The surface this nanobody covers runs from the end of one helix, through a loop and a short strand, to a second loop and helix nearby. It is a hydrophobic patch edged by lysines and a glutamate, on a putative Se/S carrier protein-like domain-containing protein from Tissierellia. The structures are predicted, and each binding outcome is computed from them rather than measured.

Target sequence: MENFYCVVTFHVTQHALIFEKFMNNKGIPVKLMPVPRQVSSSCGTAAKVPCELEYNIKKWCIDENIPIDDFHKVENKKGNNWFSKYINK

Starting nanobody: QVQLQESGGGLVQAGGSLRLSCAASGSTSSIGFIGWYRQAPGKLRELVAAIFIKSGIEYADSVKGRFTISRDNAKNTVYLQMNSLKAEDTAVYYCNAIASIEGDFATYWGQGTQVTVSS

The predicted pose of the binder on its target:
């Protein structure tokens, strides 16, 4: 069930800070992080958020005029780690 | 680590009432959100009622005035009182909690309890 996580993306970093403050005031912890490569190859800031609150987050941002770019589900990488094993030996 | 256990589901006539319980155990002091979701067959899971520890209580529009969420801190238990039940309320009801952990968060789900409303 935890094969993915959810992020909110923003057009500018200031919007991420506004969003984080809003979510913290609700008592919902979020984690600012670099935009995952699966979402964009560009630099930027995203916020990791509870996936189960997708509908509520979108609604709150509309109602409170909190600017966001989009909401994304990002698949957890199940990468082949044999390179890491060789390097760490 | 938080464990959630729901109880109180069952079969009830339209217009009747049920009270669901969600008992939380483990490391519960960092919970910032606890609430009830429901999922009917073929539909998406939806938030029904929630306690945001810092900001208060919210309800879905479809249950306002009929459902009441409450908590008993001494028992670490959250309740959903469901009155004036309708066929549309038939679903599996899940308890959910969101807790802070060192610069991140964790989410926890119960296994669900079936509520069936007969007409």
């Amino acid at each position: 069930m935890e094969n993915f996580y959810c992020v909110v993306t923003f057009h500018v970093t200031q919007h991420a800070l506004i969003f984080e403050k809003f979510m913290n005031n609700k008592g919902i912890p979020v984690k600012l992080m670099p935009v995952p490569r699966q979402v964009s190859s560009s630099c930027g800031t995203a916020a990791k958020v509870p996936c189960e609150l997708e509908y509520n987050i979108k609604k709150w941002c509309i109602d409170e005029n909190i600017p966001i770019d989009d909401f994304h589900k990002v698949e957890n990488k199940k990468g082949n780690n044999w390179f890491s094993k060789y390097i760490n030996k | 680590q938080v464990q959630l256990q729901e109880s109180g589901g069952g079969l009830v006539q339209a217009g009747g009432s049920l009270r669901l319980s969600c008992a939380a155990s483990g490391s519960t002091s960092s919970i910032g959100f606890i609430g009830w979701y429901r999922q009917a067959p073929g539909k998406l899971r939806e938030l029904v009622a929630a306690i945001f520890i810092k900001s208060g209580i919210e309800y879905a529009d479809s249950v306002k005035g009929r459902f009441t969420i409450s908590r008993d801190n001494a028992k670490n238990t959250v309740y959903l009182q469901m009155n004036s039940l309708k066929a549309e309320d038939t679903a599996v009801y899940y308890c959910n909690a969101i807790a802070s952990i060192e610069g991140d968060f964790a989410t926890y789900w119960g296994q669900g309890t079936q509520v069936t409303v007969s007409s």

Residues are numbered sequentially along each chain, not by an antibody scheme. Target I28, P29, V30, P50, L53 and W60 form the patch, with K26, K31, K48 and E52 around it. Every edit is to the binder, and each candidate is compared with the parent sequence, the best design so far.

The first candidate pairs S100L and T107R in CDR3, where S100 rests on target P29 and T107 on target E52. With these edits, predicted binding comes out far weaker than for the parent sequence. No reliable pose emerges. Arginine could in principle pair with the glutamate, but its bulk may not fit.

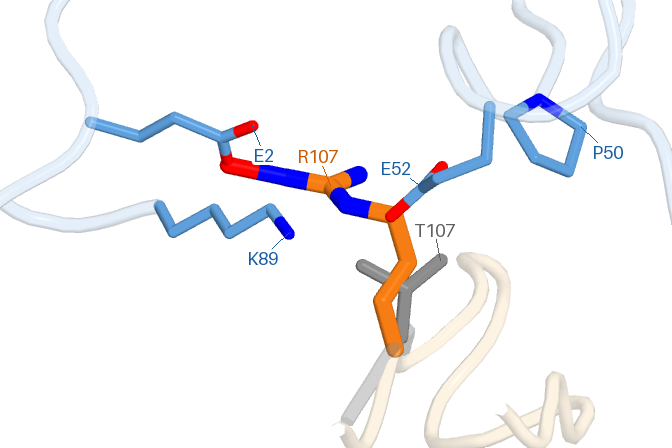
T107R near target P50 and E52, with the old side chain gray, the new one orange and target residues blue. Here and below, any dashes link polar atoms that lie close in one sampled model; the description keeps to bonds found in a majority of the models.

I98N and D104E also fall in CDR3. I98 lies against target P29, P50, E52 and L53, while D104 forms salt bridges with target K31 and K48. The pair is predicted to destabilize the complex severely. Its placement becomes uncertain, plausibly because asparagine brings a polar amide into hydrophobic surroundings.

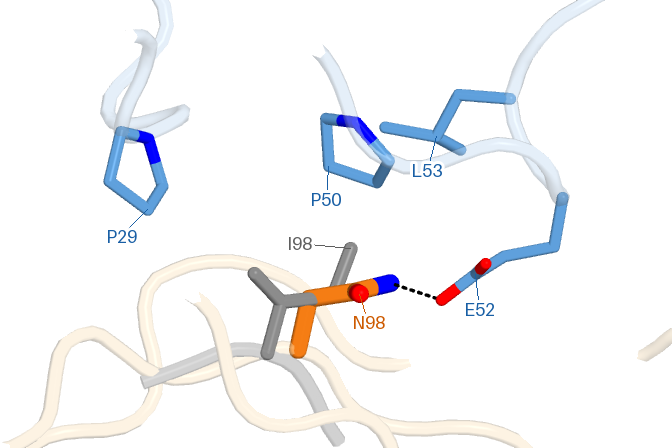
I98N among target P29, P50, E52 and L53.

S55G removes a CDR2 side chain that touches target K26 and hydrogen-bonds to its backbone, and D104G removes the same bridging aspartate. Once both are in the sequence, expected affinity is lower. The glycines only graze the target, and the loss of polar anchors probably outweighs a new hydrogen bond from binder E58 to target W60.

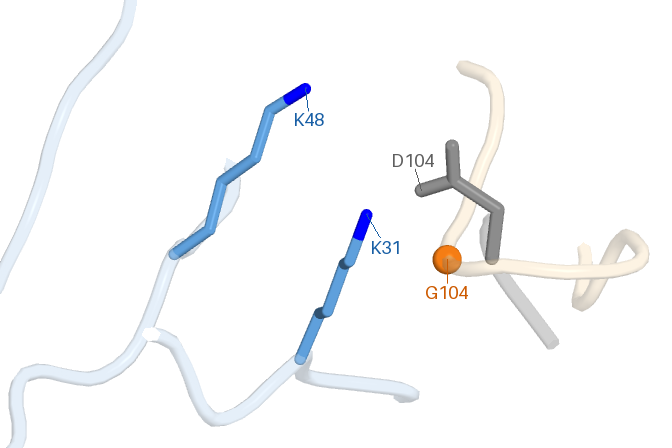
D104G beside target K31 and K48.

F105P replaces the CDR3 ring that spans target P29, V30, K48, V49 and P50, and T107N alters the contact with target E52. The computed outcome, against the parent sequence, is a heavy loss. The binder finds no dependable position. Proline covers less surface and constrains the backbone, either of which could unsettle the loop.

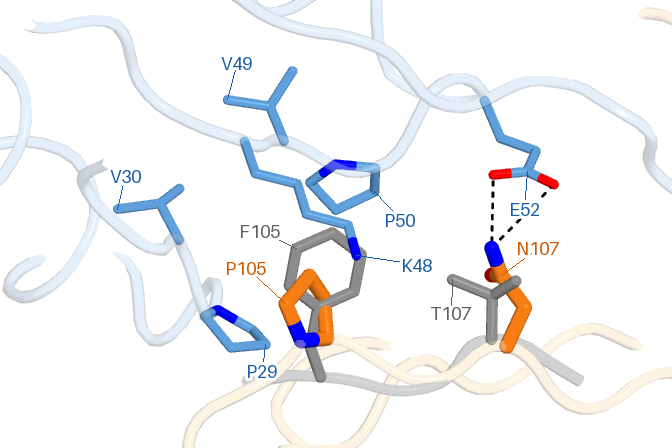
F105P and T107N with target P29, V30, K48, V49, P50 and E52.

G32N and F33A lie in CDR1, where G32 brushes target G27 and F33 leans on target I28 and L53. With them, modelled binding comes out stronger, and this candidate becomes the parent sequence. N32 reaches target P29, A33 makes no lasting contact, and binder E58 hydrogen-bonds to target W60. Removing the ring may let neighboring residues settle, though neither edit can be credited alone.

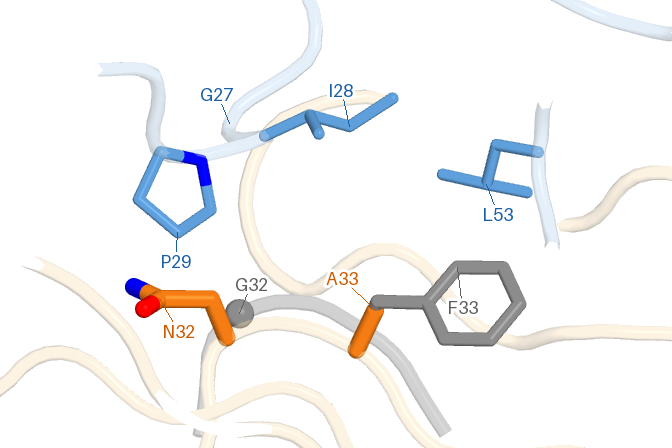
G32N and F33A near target G27, I28, P29 and L53.

K54S shortens a CDR2 residue that touches target G27 and hydrogen-bonds to the backbone of target N24. With it comes S100I, at a serine now only skimming target P29. The prediction is a much less stable complex. I100 meets P29, but binder N32 loses that contact, and S54 seems too short to keep the hydrogen bond.

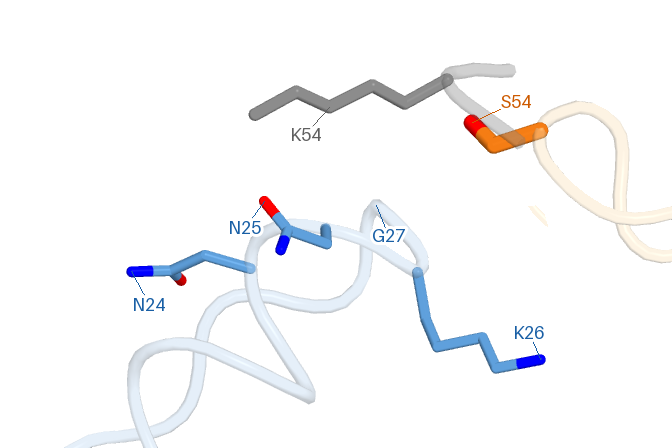
K54S beside target N24, N25, K26 and G27.

D104G and T107R return together, changing the partners of target K31 and K48 and of target E52. Once they are in place, predicted affinity is far lower. The pose cannot be trusted. D104G cost less alongside S55G, which casts suspicion on the arginine, although the parent sequence differed then.

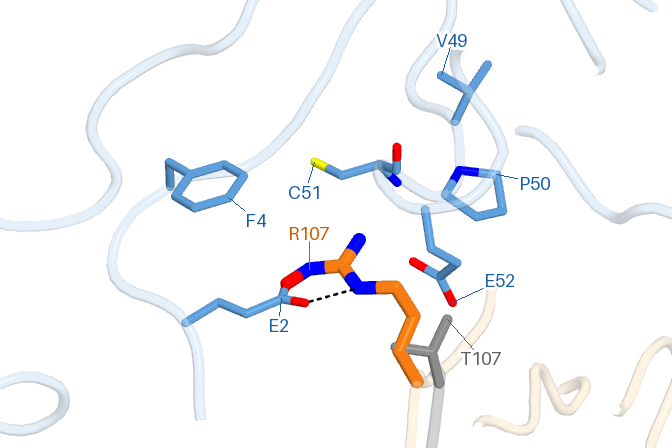
T107R near target V49, P50, C51 and E52.

N96H changes a CDR3 hydrogen-bond partner of target E52, and F105N replaces the ring lying across target P29 to V30 and K48 to P50. The modelled outcome is a large loss. H96 touches E52 without bonding to it. N105 bonds to the P29 backbone and touches P50, probably a poor exchange for broad hydrophobic cover.

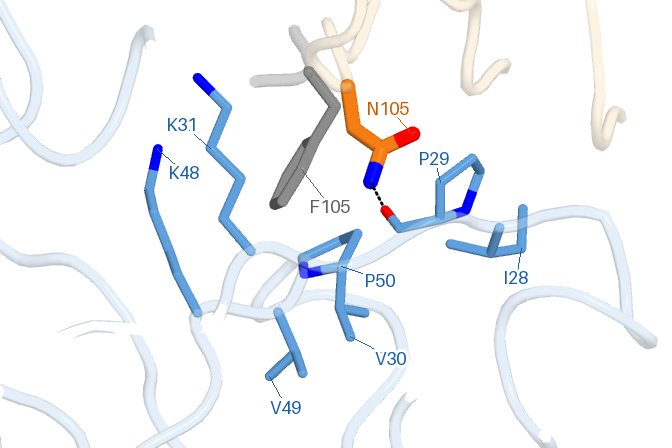
F105N with target P29, V30, K48, V49 and P50.

S100E and G103D add acids to CDR3, at residues in faint contact with target P29 and K31, respectively. With these edits, predicted binding is about equal to that of the parent sequence, which is retained. E100 rests on P29, and D103 makes a backbone hydrogen bond with K31. Neither forms a salt bridge, which may be why the added charge brings no benefit.

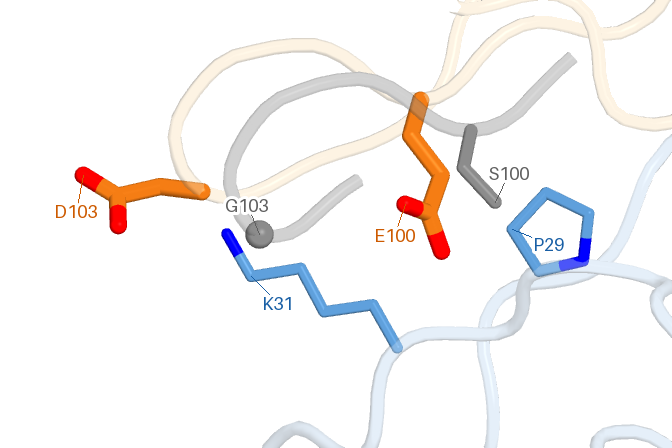
G103D and S100E beside target P29 and K31.

F52M replaces the CDR2 ring that touches target I28 and W60, while D104E lengthens the acid paired with target K31 and K48. Together they destabilize the modelled complex. E104 keeps both salt bridges, but M52 loses I28, so reduced packing is the likelier cause.

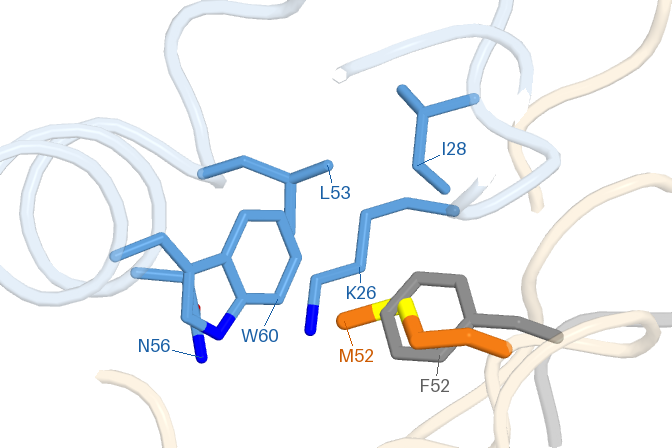
F52M near target I28, L53, N56 and W60.

I98E and S100P alter the isoleucine against target P29, P50 and L53 and the serine at the edge of P29. Once they are introduced, computed affinity is much lower. E98 still touches both target prolines but brings its negative charge close to target E52, where repulsion is likely. P100 has no persistent contact.

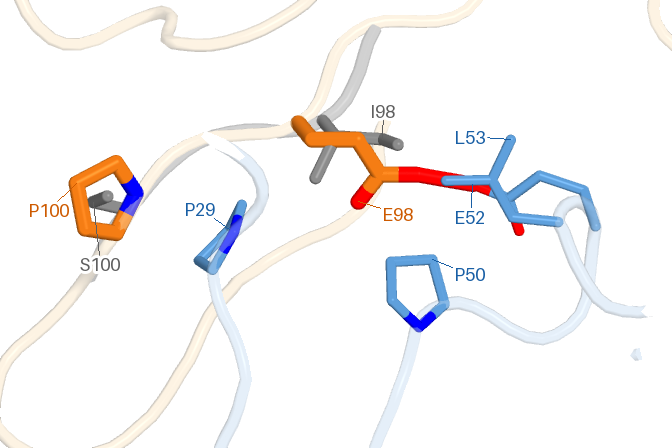
I98E and S100P with target P29, P50, E52 and L53.

S55K changes the serine bonded to the backbone of target K26, and I98P changes the same hydrophobic contact with target P29, P50 and L53. The predicted result is a steep loss. No convincing arrangement is found. Lysine could repel K26, and proline could distort CDR3.

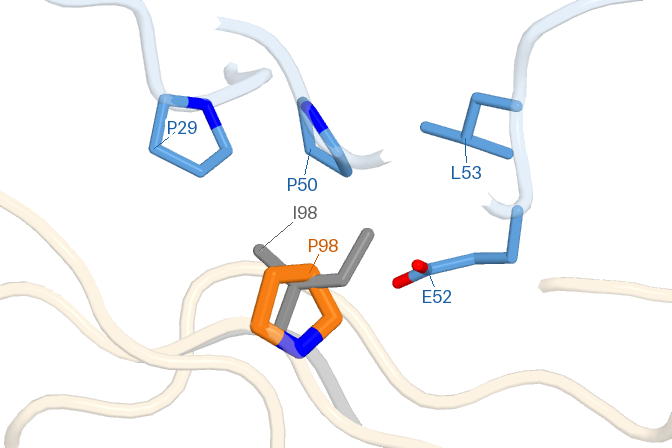
I98P among target P29, P50, E52 and L53.

I57T changes a CDR2 residue with no regular target contact, and F105V shrinks the ring over target P29, V30, K48, V49 and P50. With this pair, modelled binding comes out weaker. T57 also stays clear of the target, while V105 keeps every partner except V49. Valine may be too short to fill the site.

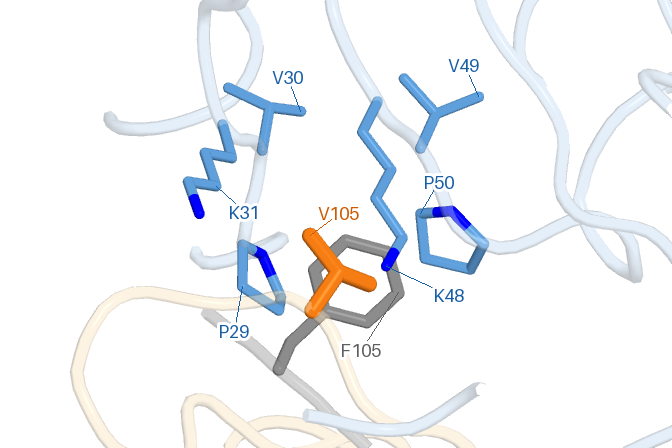
F105V with target P29, V30, K48, V49 and P50.

K54R alters the residue touching target N24 and G27, and F105K again replaces the ring at target P29, V30 and K48 to P50. These edits are predicted to destabilize the complex greatly. Its geometry is left in doubt. A lysine at 105 would probably suit neither the hydrophobic surface nor nearby target K31 and K48.

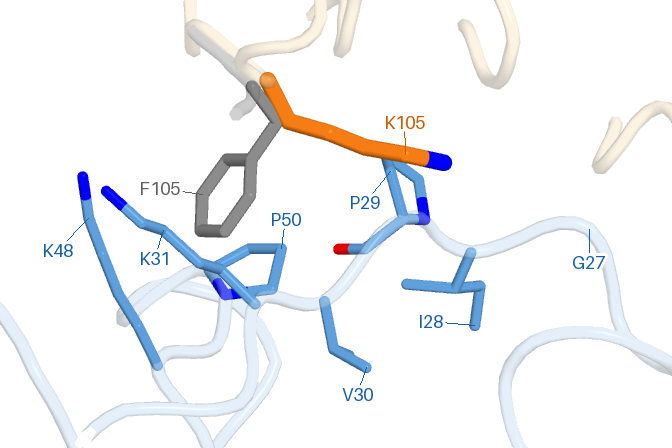
F105K, laid onto the earlier design's pose, near target P29, V30, K31, K48 and P50.

S55G removes the hydroxyl beside target K26, and T107D replaces the threonine against target E52. Once both are present, expected affinity is far lower. G55 loses steady contact, D107 puts like charge next to E52, and binder N96 lets go of that glutamate. Repulsion is a plausible cause.

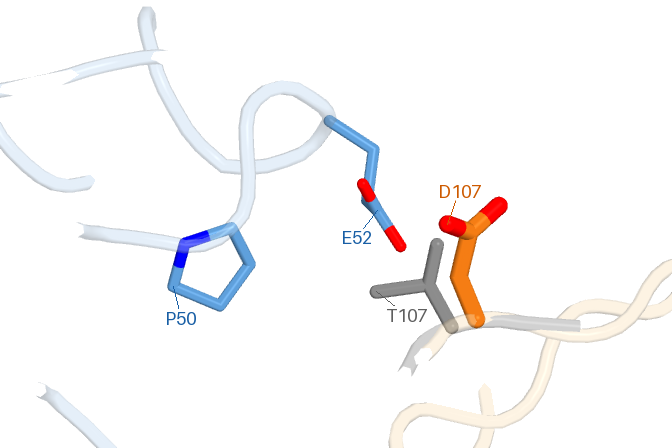
T107D beside target P50 and E52.

F52L and S55R change the CDR2 ring on target I28 and W60 and the serine on target K26. The computed outcome is a loss. L52 keeps I28 but not W60, and R55 trades the hydrogen bond for a positive charge near K26. Both poorer packing and repulsion may contribute.

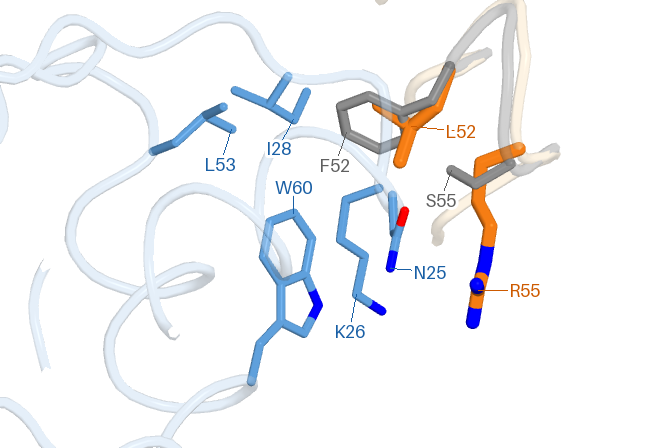
F52L and S55R near target K26, I28, L53 and W60.

F105L and T107S replace the ring across target P29, V30 and K48 to P50 and the threonine against target E52. With them, predicted binding comes out stronger, giving a new parent sequence. L105 keeps P29, V30 and P50 and adds target I28, while S107 hydrogen-bonds to E52. The closer fit presumably offsets the lost salt bridge from binder D104 to target K48, though the two edits cannot be separated.

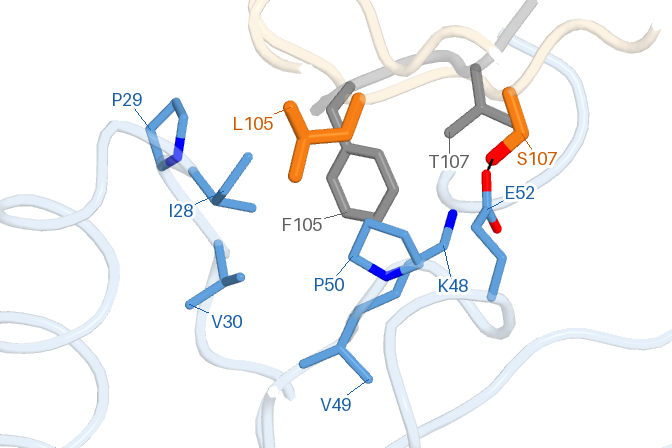
F105L and T107S with target I28, P29, V30, P50 and E52.

F52L is next combined with G103K. In this parent sequence, F52 touches target I28, L53, N56 and W60, and G103 makes a backbone hydrogen bond with target K31. The edits destabilize the predicted complex. The binder adopts a different pose, with L52 on target P29, P50 and E52 and K103 out of steady contact. The missing ring, or a positive charge near K31, may disfavor the earlier arrangement.

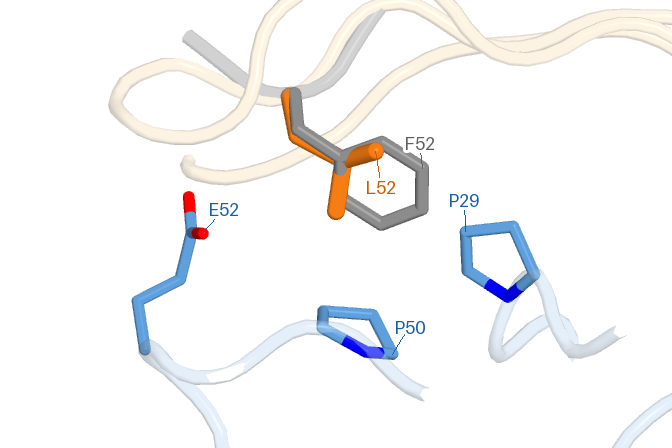
F52L, with the old binder laid onto the new pose, near target P29, P50 and E52.

The best design carries G32N, F33A, F105L and T107S. It is predicted to bind far better than the starting nanobody, through a confidently modelled interface.

Final nanobody: QVQLQESGGGLVQAGGSLRLSCAASGSTSSINAIGWYRQAPGKLRELVAAIFIKSGIEYADSVKGRFTISRDNAKNTVYLQMNSLKAEDTAVYYCNAIASIEGDLASYWGQGTQVTVSS

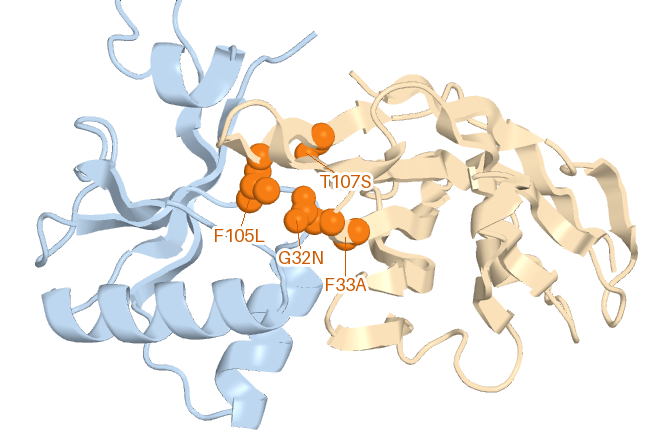
The whole final complex, with the target pale blue, the binder pale orange and side chains that differ from the start as orange spheres.

The predictions favor hydrophobic cover in the middle of this site: binder I98 on target P50 and L53, leucine at binder 105 on target I28, P29, V30 and P50, and an aromatic ring at binder 52 reaching from target I28 to W60. In CDR1 they favor asparagine at 32 together with alanine at 33.

Around the edge they favor neutral hydrogen-bond partners for target E52, supplied by binder Y37, N96 and S107, with W109 packed alongside. Binder N32 and S55 bond to the backbone at target G27 and K26, binder E58 meets target W60, and an acid at binder 104 pairs with target K31. Since edits came in pairs, individual preferences remain inferences. The predictions argue against polar residues or proline at binder 98 and 105, arginine at 107, acids close to target E52, and positive charges facing the target's lysines.